Interviewer: What surface does the binder cover on the target, small ribosomal subunit protein bS16?

Designer: It covers a patch of strands and loops rich in arginines and aromatic side chains, then runs along a helix lined with alanines. The effects we discuss, like the structures, come from a prediction model, and real binding may differ.

Interviewer: The target sequence is MVKIRLARGGAKKKPFYSIVATDSRKRRDSAYIERIGYFNPVARGQEVRLTIEEDRLEYWTSKGAQTTDRVKQLIKEFRDPSIREKRVAAQQMRAEAVAKKLAAEAKAKADEEAAAAAAEAEAKEATKAEAESATEEAPTEEEKPTE

The starting design, a 72-residue minibinder, is DIRRIIRRIRRLIRRIRRLIKYIEKNADDLDDDKQFEAFEKIQYGKLLIKKLTRLIKRLKRLIRKLRHHHHH

Folding the sequences together gives this model.
């Protein structure tokens, strides 16, 4: 039975995948029958990220070959690039939402600290004003008793 | 206190880094489809660390601004 799957190559931190037709009855590390494309998840600049030979894909699927879930997703993204664009945008939005929630928490804390500092400053001015009023108690003028 | 929030964010970044290292160490034992899934999790973790690191820098500026205000 033929299976269409990813076969990893490349460096440990720079993965590169061949999309291959392989005999599922053989060991996983056995030679594959045919490479029908590749996927470079770290492609930069003008490097091609994803290539699938559709005529070879159709040939093997017409022979009953099954594709893994990941290869199915790559086929969809190859045929419609907007699928990947939406996935990447959603990922960016998720990461930004986490940062935004923490930023909002920090802003609320900063506002709380500013309010506390303002209240403390107000209390200090009130205490100073009371002390000044206490030192300005009207001295009692001596009045002569009158007849 | 904002410093407590910064410490919490730093702990989160350390947790994410440990998870990335764990995934990288164990990725060679996974089948190729799962290795790609592991790689995508690593990329998301790196993206999140980047955004959180930028947030820490903004919060440090905010702390300095609040301290300057209190010294006047």
């Amino acid at each position: 039975m033929v299976k269409i799957r990813l076969a990893r190559g490349g460096a440990k931190k720079k993965p590169f995948y061949s999309i291959v037709a392989t005999d599922s009855r053989k060991r996983r590390d056995s030679a594959y029958i045919e490479r029908i494309g590749y996927f470079n998840p770290v492609a930069r600049g003008q490097e091609v990220r994803l290539t699938i030979e559709e005529d070879r894909l159709e040939y093997w699927t017409s022979k009953g070959a099954q594709t893994t879930d990941r290869v199915k997703q790559l086929i969809k993204e190859f045929r419609d690039p907007s699928i990947r664009e939406k996935r990447v945008a959603a990922q960016q939005m998720r990461a930004e939402a986490v940062a935004k929630k923490l930023a909002a928490e920090a802003k609320a804390k900063a506002d709380e600290e500013a309010a506390a500092a303002a209240a403390e400053a107000e209390a200090k001015e009130a205490t100073k004003a009371e002390a000044e009023s206490a030192t300005e108690e009207a001295p009692t003028e001596e009045e002569k008793p009158t007849e | 206190d904002i410093r407590r929030i910064i410490r919490r964010i730093r702990r989160l970044i350390r947790r994410i880094r440990r998870l990335i290292k764990y995934i990288e160490k164990n990725a060679d034992d996974l089948d190729d489809d799962k290795q790609f899934e592991a790689f995508e999790k690593i990329q998301y973790g790196k993206l999140l660390i980047k955004k959180l690191t930028r947030l820490i820098k903004r919060l440090k500026r905010l702390i300095r601004k609040l301290r300057h205000h209190h010294h006047h």

How do they meet?

Designer: The binder's second helix starts on the patch and follows the target helix, which its first helix also touches. Each variant is compared with the reference, the best design so far.

Interviewer: What happens with the binder's Glu24 to Gln and Leu47 to Trp?

Designer: Predicted affinity decreases sharply, and the model cannot place the binder confidently. Glu24 only grazes the target, but Leu47, in the second helix, rests on the target's Gln91, Gln92 and Ala95. Tryptophan may be too bulky there, though the replacements aren't separated.

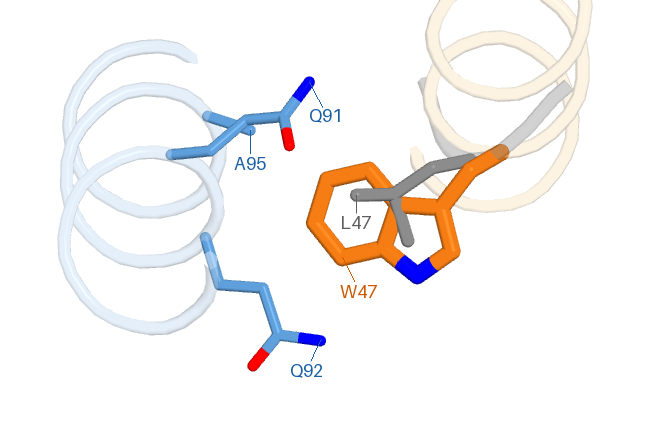
Leu47 to Trp beside the target's Gln91, Gln92 and Ala95, with the old side chain gray, the new one orange and target residues blue. In every panel, a dashed line is a polar contact in that particular model; some don't hold up in repeat predictions, and the text doesn't count them.

Interviewer: And Ile9 to Asn with Asp28 to Gly, both in the first helix?

Designer: This pair is predicted to weaken binding greatly. Polar asparagine nearly loses isoleucine's hydrophobic contact with the target's Leu102. Asp28 brushes the target's Arg8 and Lys12, whereas glycine makes a backbone hydrogen bond to its Arg28. Lost packing, lost charge or a looser helix could each contribute.

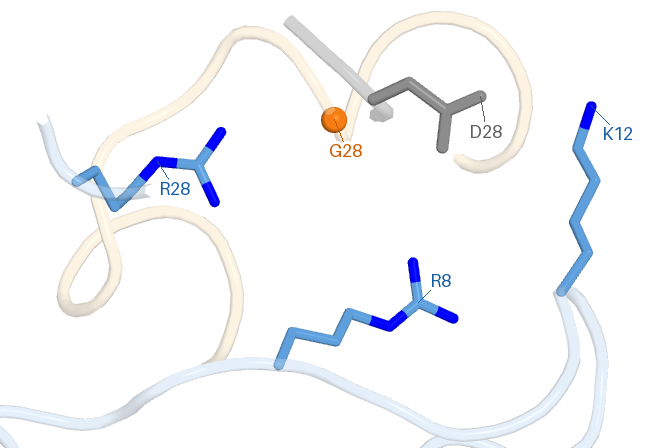
Asp28 to Gly, with the target's Arg8, Lys12 and Arg28.

Interviewer: How about Ile5 to Trp with Asp32 to Tyr?

Designer: Computed binding goes down. Tryptophan keeps isoleucine's contacts along the target helix, but the binder's Ile9 comes off the target's Leu102. At the start of the second helix, tyrosine still lies against the target's strand and hydrogen-bonds to its Asp29, but gives up aspartate's salt bridges to its Arg5 and Arg28.

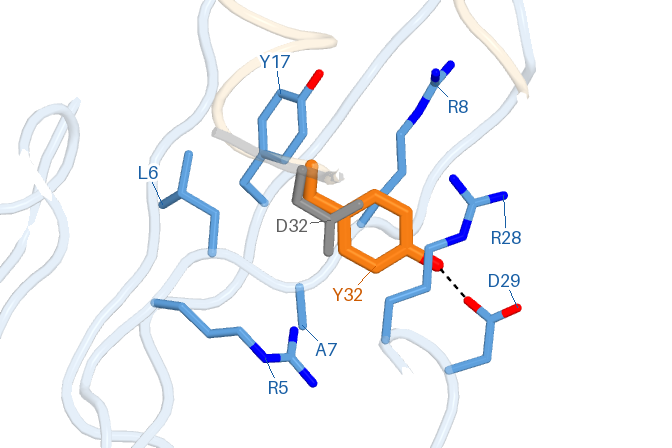
Asp32 to Tyr among the target's Arg5, Leu6, Arg8, Arg28 and Asp29.

Interviewer: What about Leu48 to Phe and Lys51 to Asn, midway along the second helix?

Designer: That variant is less likely to bind, by the model. Phenylalanine touches the target's Ala95 and Val98 as leucine does, while the shorter asparagine loses lysine's packing and salt bridge with its Glu96. The binder's Tyr44 also leaves the target's Arg94 and Ala95, suggesting a disturbed fit between the helices.

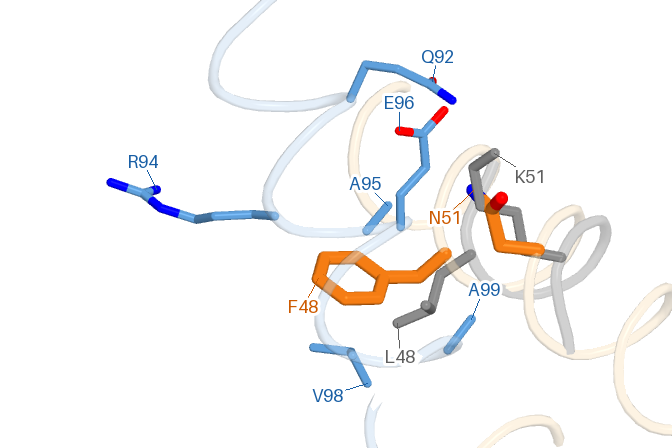
Leu48 to Phe and Lys51 to Asn, facing the target's Ala95, Glu96 and Val98.

Interviewer: Suppose Lys51 to Leu comes with Leu30 to Met.

Designer: Predicted affinity is about the same. Leucine cannot form the salt bridge, yet still lies against the target's Ala95 and Glu96, so covering that surface may matter more than charge. In the binder's loop, methionine loses only a faint contact with the target's Arg28.

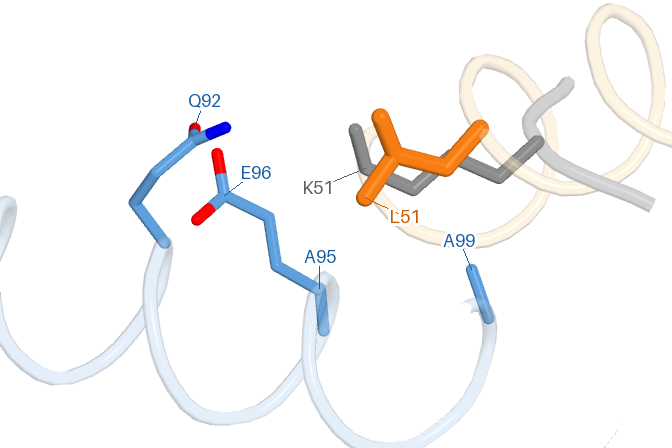
Lys51 to Leu, with the target's Ala95 and Glu96.

Interviewer: What does Asp32 to Tyr do alongside Glu37 to Asp?

Designer: Computed binding hardly moves. Tyrosine again trades salt bridges for packing, and the shorter acid at position 37 still pairs with the target's Arg70. Tyrosine can thus be tolerated, which casts suspicion on Trp5 in the earlier pairing.

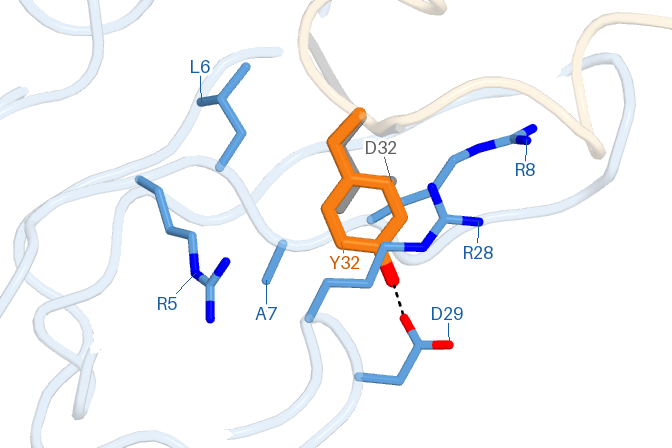
Asp32 to Tyr near the target's Arg5, Leu6, Ala7, Arg8 and Arg28.

Interviewer: What comes of Leu12 to Arg and Phe36 to Val?

Designer: Together they are predicted to strengthen binding, and this variant becomes the reference. Arg12, in the first helix, just reaches the target's Val98, where leucine has no lasting contact. Val36 keeps phenylalanine's partners, the target's Tyr17, Phe39 and Arg70.

The binder's Asp32 now also meets that Tyr17, while its own Phe39 leaves the target's Pro41 and Val42. A smaller hydrophobic side chain may let the helix settle differently, but neither replacement can take the credit alone.

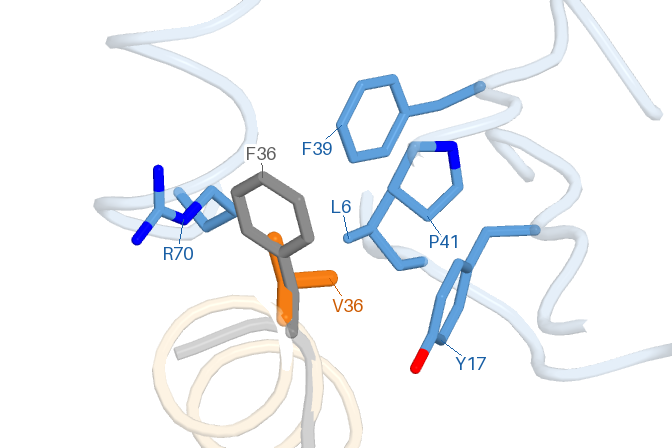
Phe36 to Val, with the target's Tyr17, Phe39 and Arg70.

Interviewer: From there, what about Asp28 to Trp and Leu47 to Asn?

Designer: Computed binding goes down steeply. In this reference, Asp28 forms a salt bridge with the target's Arg8, which tryptophan can only lean against. Asn47 retains little of leucine's contact with the target's Gln92 and Ala95. Both positions have now featured in repeated large losses, suggesting that the acid and the leucine suit them, though neither is changed alone.

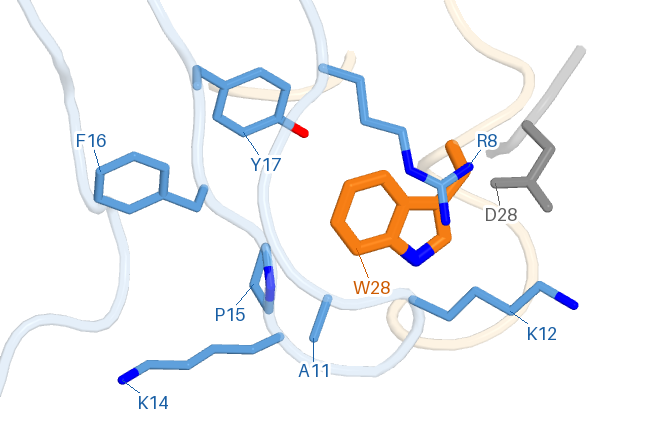
Asp28 to Trp, with the target's Arg8, Lys12, Pro15 and Tyr17.

Interviewer: And Asp32 to Pro with Ile63 to Ala?

Designer: Predicted affinity increases, so both are carried into a new reference. Proline gives up the salt bridge to the target's Arg5 and nestles against its Leu6, Tyr17 and Arg28. Proline often suits the start of a helix, where its ring restrains the backbone. Position 63 has no stable target contact either way, so proline is the likelier cause, though that is an inference.

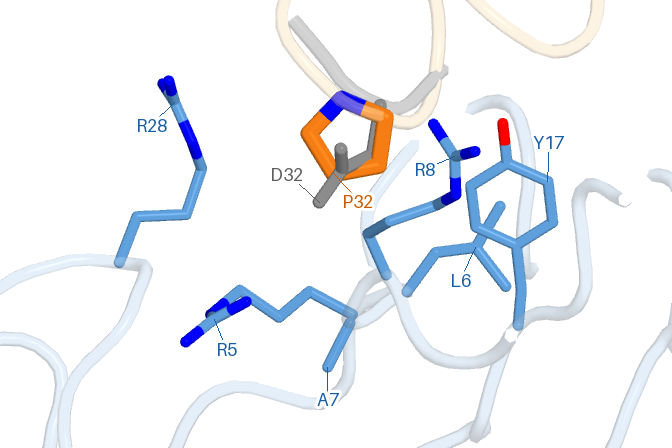
Asp32 to Pro beside the target's Arg5, Leu6, Tyr17 and Arg28.

Interviewer: What follows from Asp1 to Ser with Leu30 to Met?

Designer: The model predicts essentially unchanged binding. Serine removes a negative charge near the target's Glu113, but repulsion at a loose chain end probably costs little. Met30 merely skims the target's Arg28.

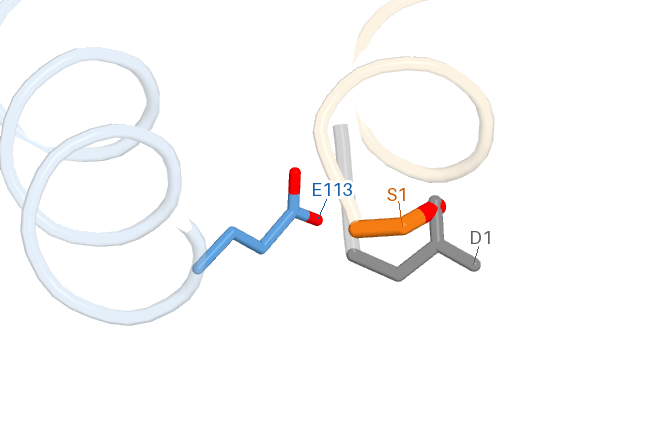
Asp1 to Ser, with the target's Glu113.

Interviewer: How do Glu40 to Gln and Leu55 to Met fare in the second helix?

Designer: They are predicted to weaken binding. Neutral glutamine loses glutamate's salt bridges to the target's Arg70 and Arg87. Leucine fits against the target's Ala99, Leu102 and Ala103, whereas methionine shifts toward its Ala99 and Lys100. The binder's Arg8 also loses its salt bridge to the target's Glu105, so several losses coincide.

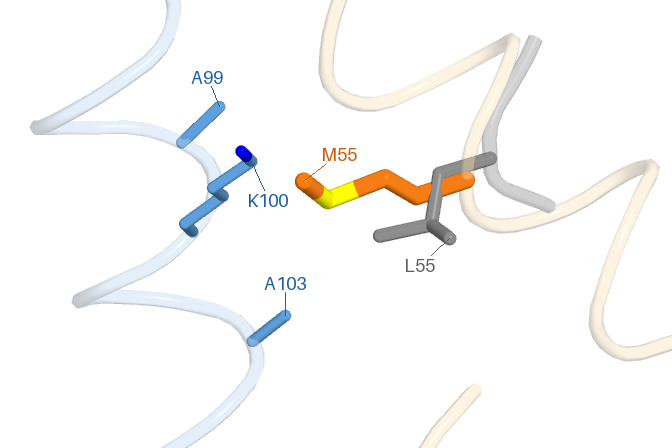
Leu55 to Met with the target's Ala99, Lys100 and Ala103, the old binder overlaid on the new pose.

Interviewer: What if Asp1 to Ser is paired with Ile5 to Val?

Designer: Computed binding stays roughly level. Serine again makes only glancing contact. The shorter valine keeps the target's Ala106 but no longer packs against its Glu105 or Lys109, so those contacts appear dispensable here.

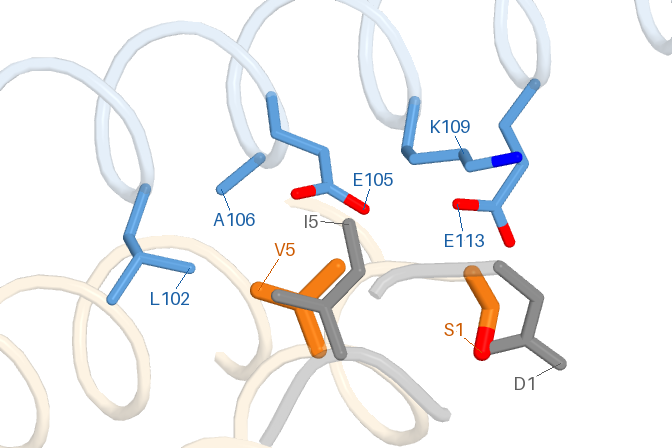
Asp1 to Ser and Ile5 to Val, with the target's Glu105, Ala106, Lys109 and Glu113.

Interviewer: And Asp1 to Gly with Lys51 to Ile?

Designer: This variant is about as likely to bind as the reference, by the model. Glycine removes the charge near the target's Glu113. Isoleucine, like leucine earlier, covers the target's Ala95 and Glu96 without a salt bridge, and the binder's Tyr44 gains a hydrogen bond to the target's Arg94. Again, lysine's charge seems optional.

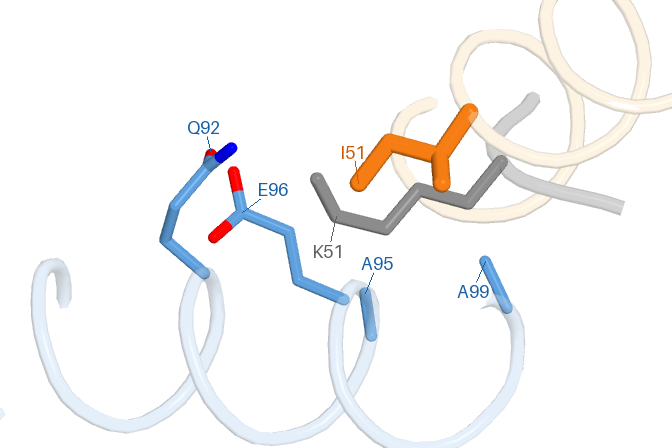
Lys51 to Ile opposite the target's Ala95 and Glu96.

Interviewer: What is the result of Pro32 to Val and Leu59 to Gln?

Designer: Predicted affinity decreases. Valine keeps the target's Leu6 and Tyr17 but loses its Arg28, and polar glutamine abandons leucine's contact with its Ala106. The binder shifts, breaking the salt bridge from its Arg8 to the target's Glu105. Losing either proline's rigidity or leucine's packing could be responsible.

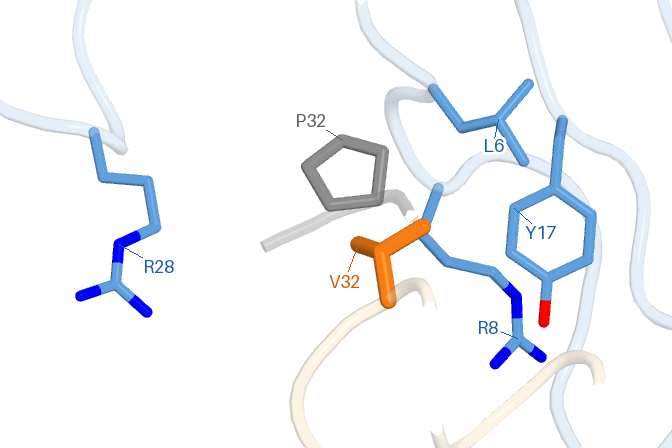
Pro32 to Val, with the target's Leu6, Tyr17 and Arg28.

Interviewer: What about Gln35 to Glu with Leu52 to Ile?

Designer: By the model, the design becomes less likely to bind. Glutamate turns glutamine's hydrogen bond with the target's Arg8 into a salt bridge, and Ile52 makes firmer contact with the target's Leu102. But the binder's Asp28 loses its bridge to that arginine, and the binder's own Arg8 parts from the target's Glu105. The new acid may simply compete with Asp28.

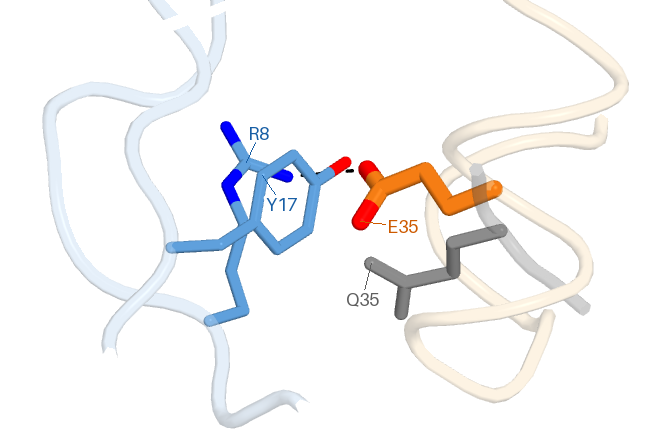
Gln35 to Glu, with the target's Arg8 and Tyr17.

Interviewer: What do Asp33 to Leu and Leu55 to Ile do?

Designer: Computed binding goes down drastically, leaving no reliable placement for the binder. In the reference, Asp33 hydrogen-bonds to the target's Thr68 and lies against its Arg70, a polar setting poorly suited to leucine. Isoleucine branches nearer the backbone than Leu55 does, which could spoil the fit as well.

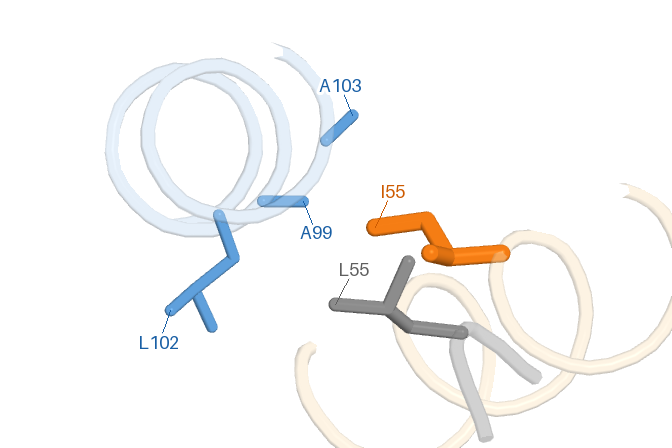
Leu55 to Ile, with the target's Ala99, Leu102 and Ala103.

Interviewer: And Leu55 to Ile with His70 to Tyr, in the binder's histidine tail?

Designer: This too is predicted to weaken binding greatly. Tyrosine settles on the target's Ala117, which histidine only brushes. Isoleucine keeps the target's Ala99 and Ala103 but misses its Leu102, as methionine does. Every variant replacing Leu55 fares worse, which points to leucine's shape, although each carries another replacement.

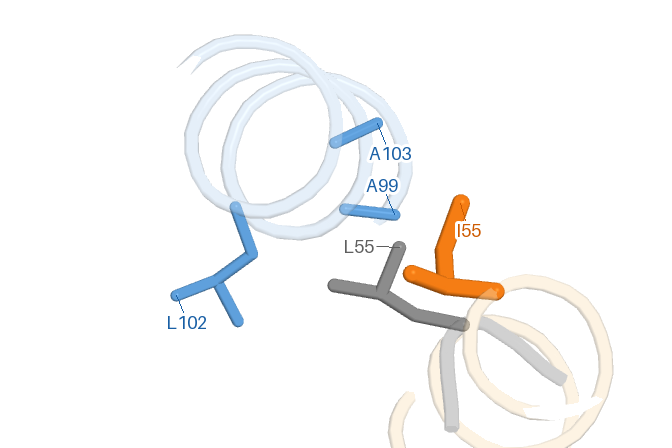
Leu55 to Ile facing the target's Ala99, Leu102 and Ala103.

Interviewer: Which design comes out best overall?

Designer: The one carrying Leu12 to Arg, Phe36 to Val, Asp32 to Pro and Ile63 to Ala. Its predicted affinity is far above the starting design's, and the model is confident in its interface. Its sequence is DIRRIIRRIRRRIRRIRRLIKYIEKNADDLDPDKQVEAFEKIQYGKLLIKKLTRLIKRLKRLARKLRHHHHH

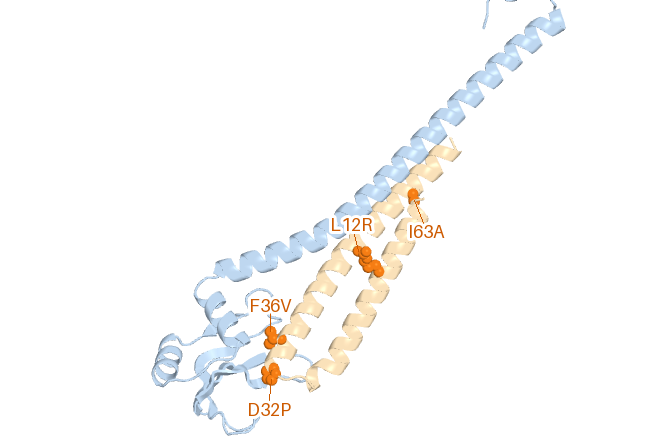
The whole final complex, with the target pale blue, the binder pale orange and side chains that differ from the start as orange spheres.

Interviewer: So what does this target want from a binder?

Designer: With the caution that all replacements come in pairs, the predictions favor compact nonpolar side chains on the strand patch: the binder's Pro32 and Val36, both against the target's Tyr17. Around them, they favor keeping the binder's Asp28, Asp33 and Glu40 facing target arginines, with neutral Gln35 supplying hydrogen bonds.

Along the alanine-rich helix, they favor the binder's leucines at 47, 48, 55 and 59, with Tyr44 and Ile9 alongside and its Arg8 paired with the target's Glu105. Binder positions 1 and 30 tolerate the changes tried, and 51 accepts lysine, leucine or isoleucine. The predictions argue against bulky aromatics or polar side chains in place of the aliphatic contacts, against stripping acids from the arginine patch, and against treating isoleucine or methionine as equivalent to Leu55.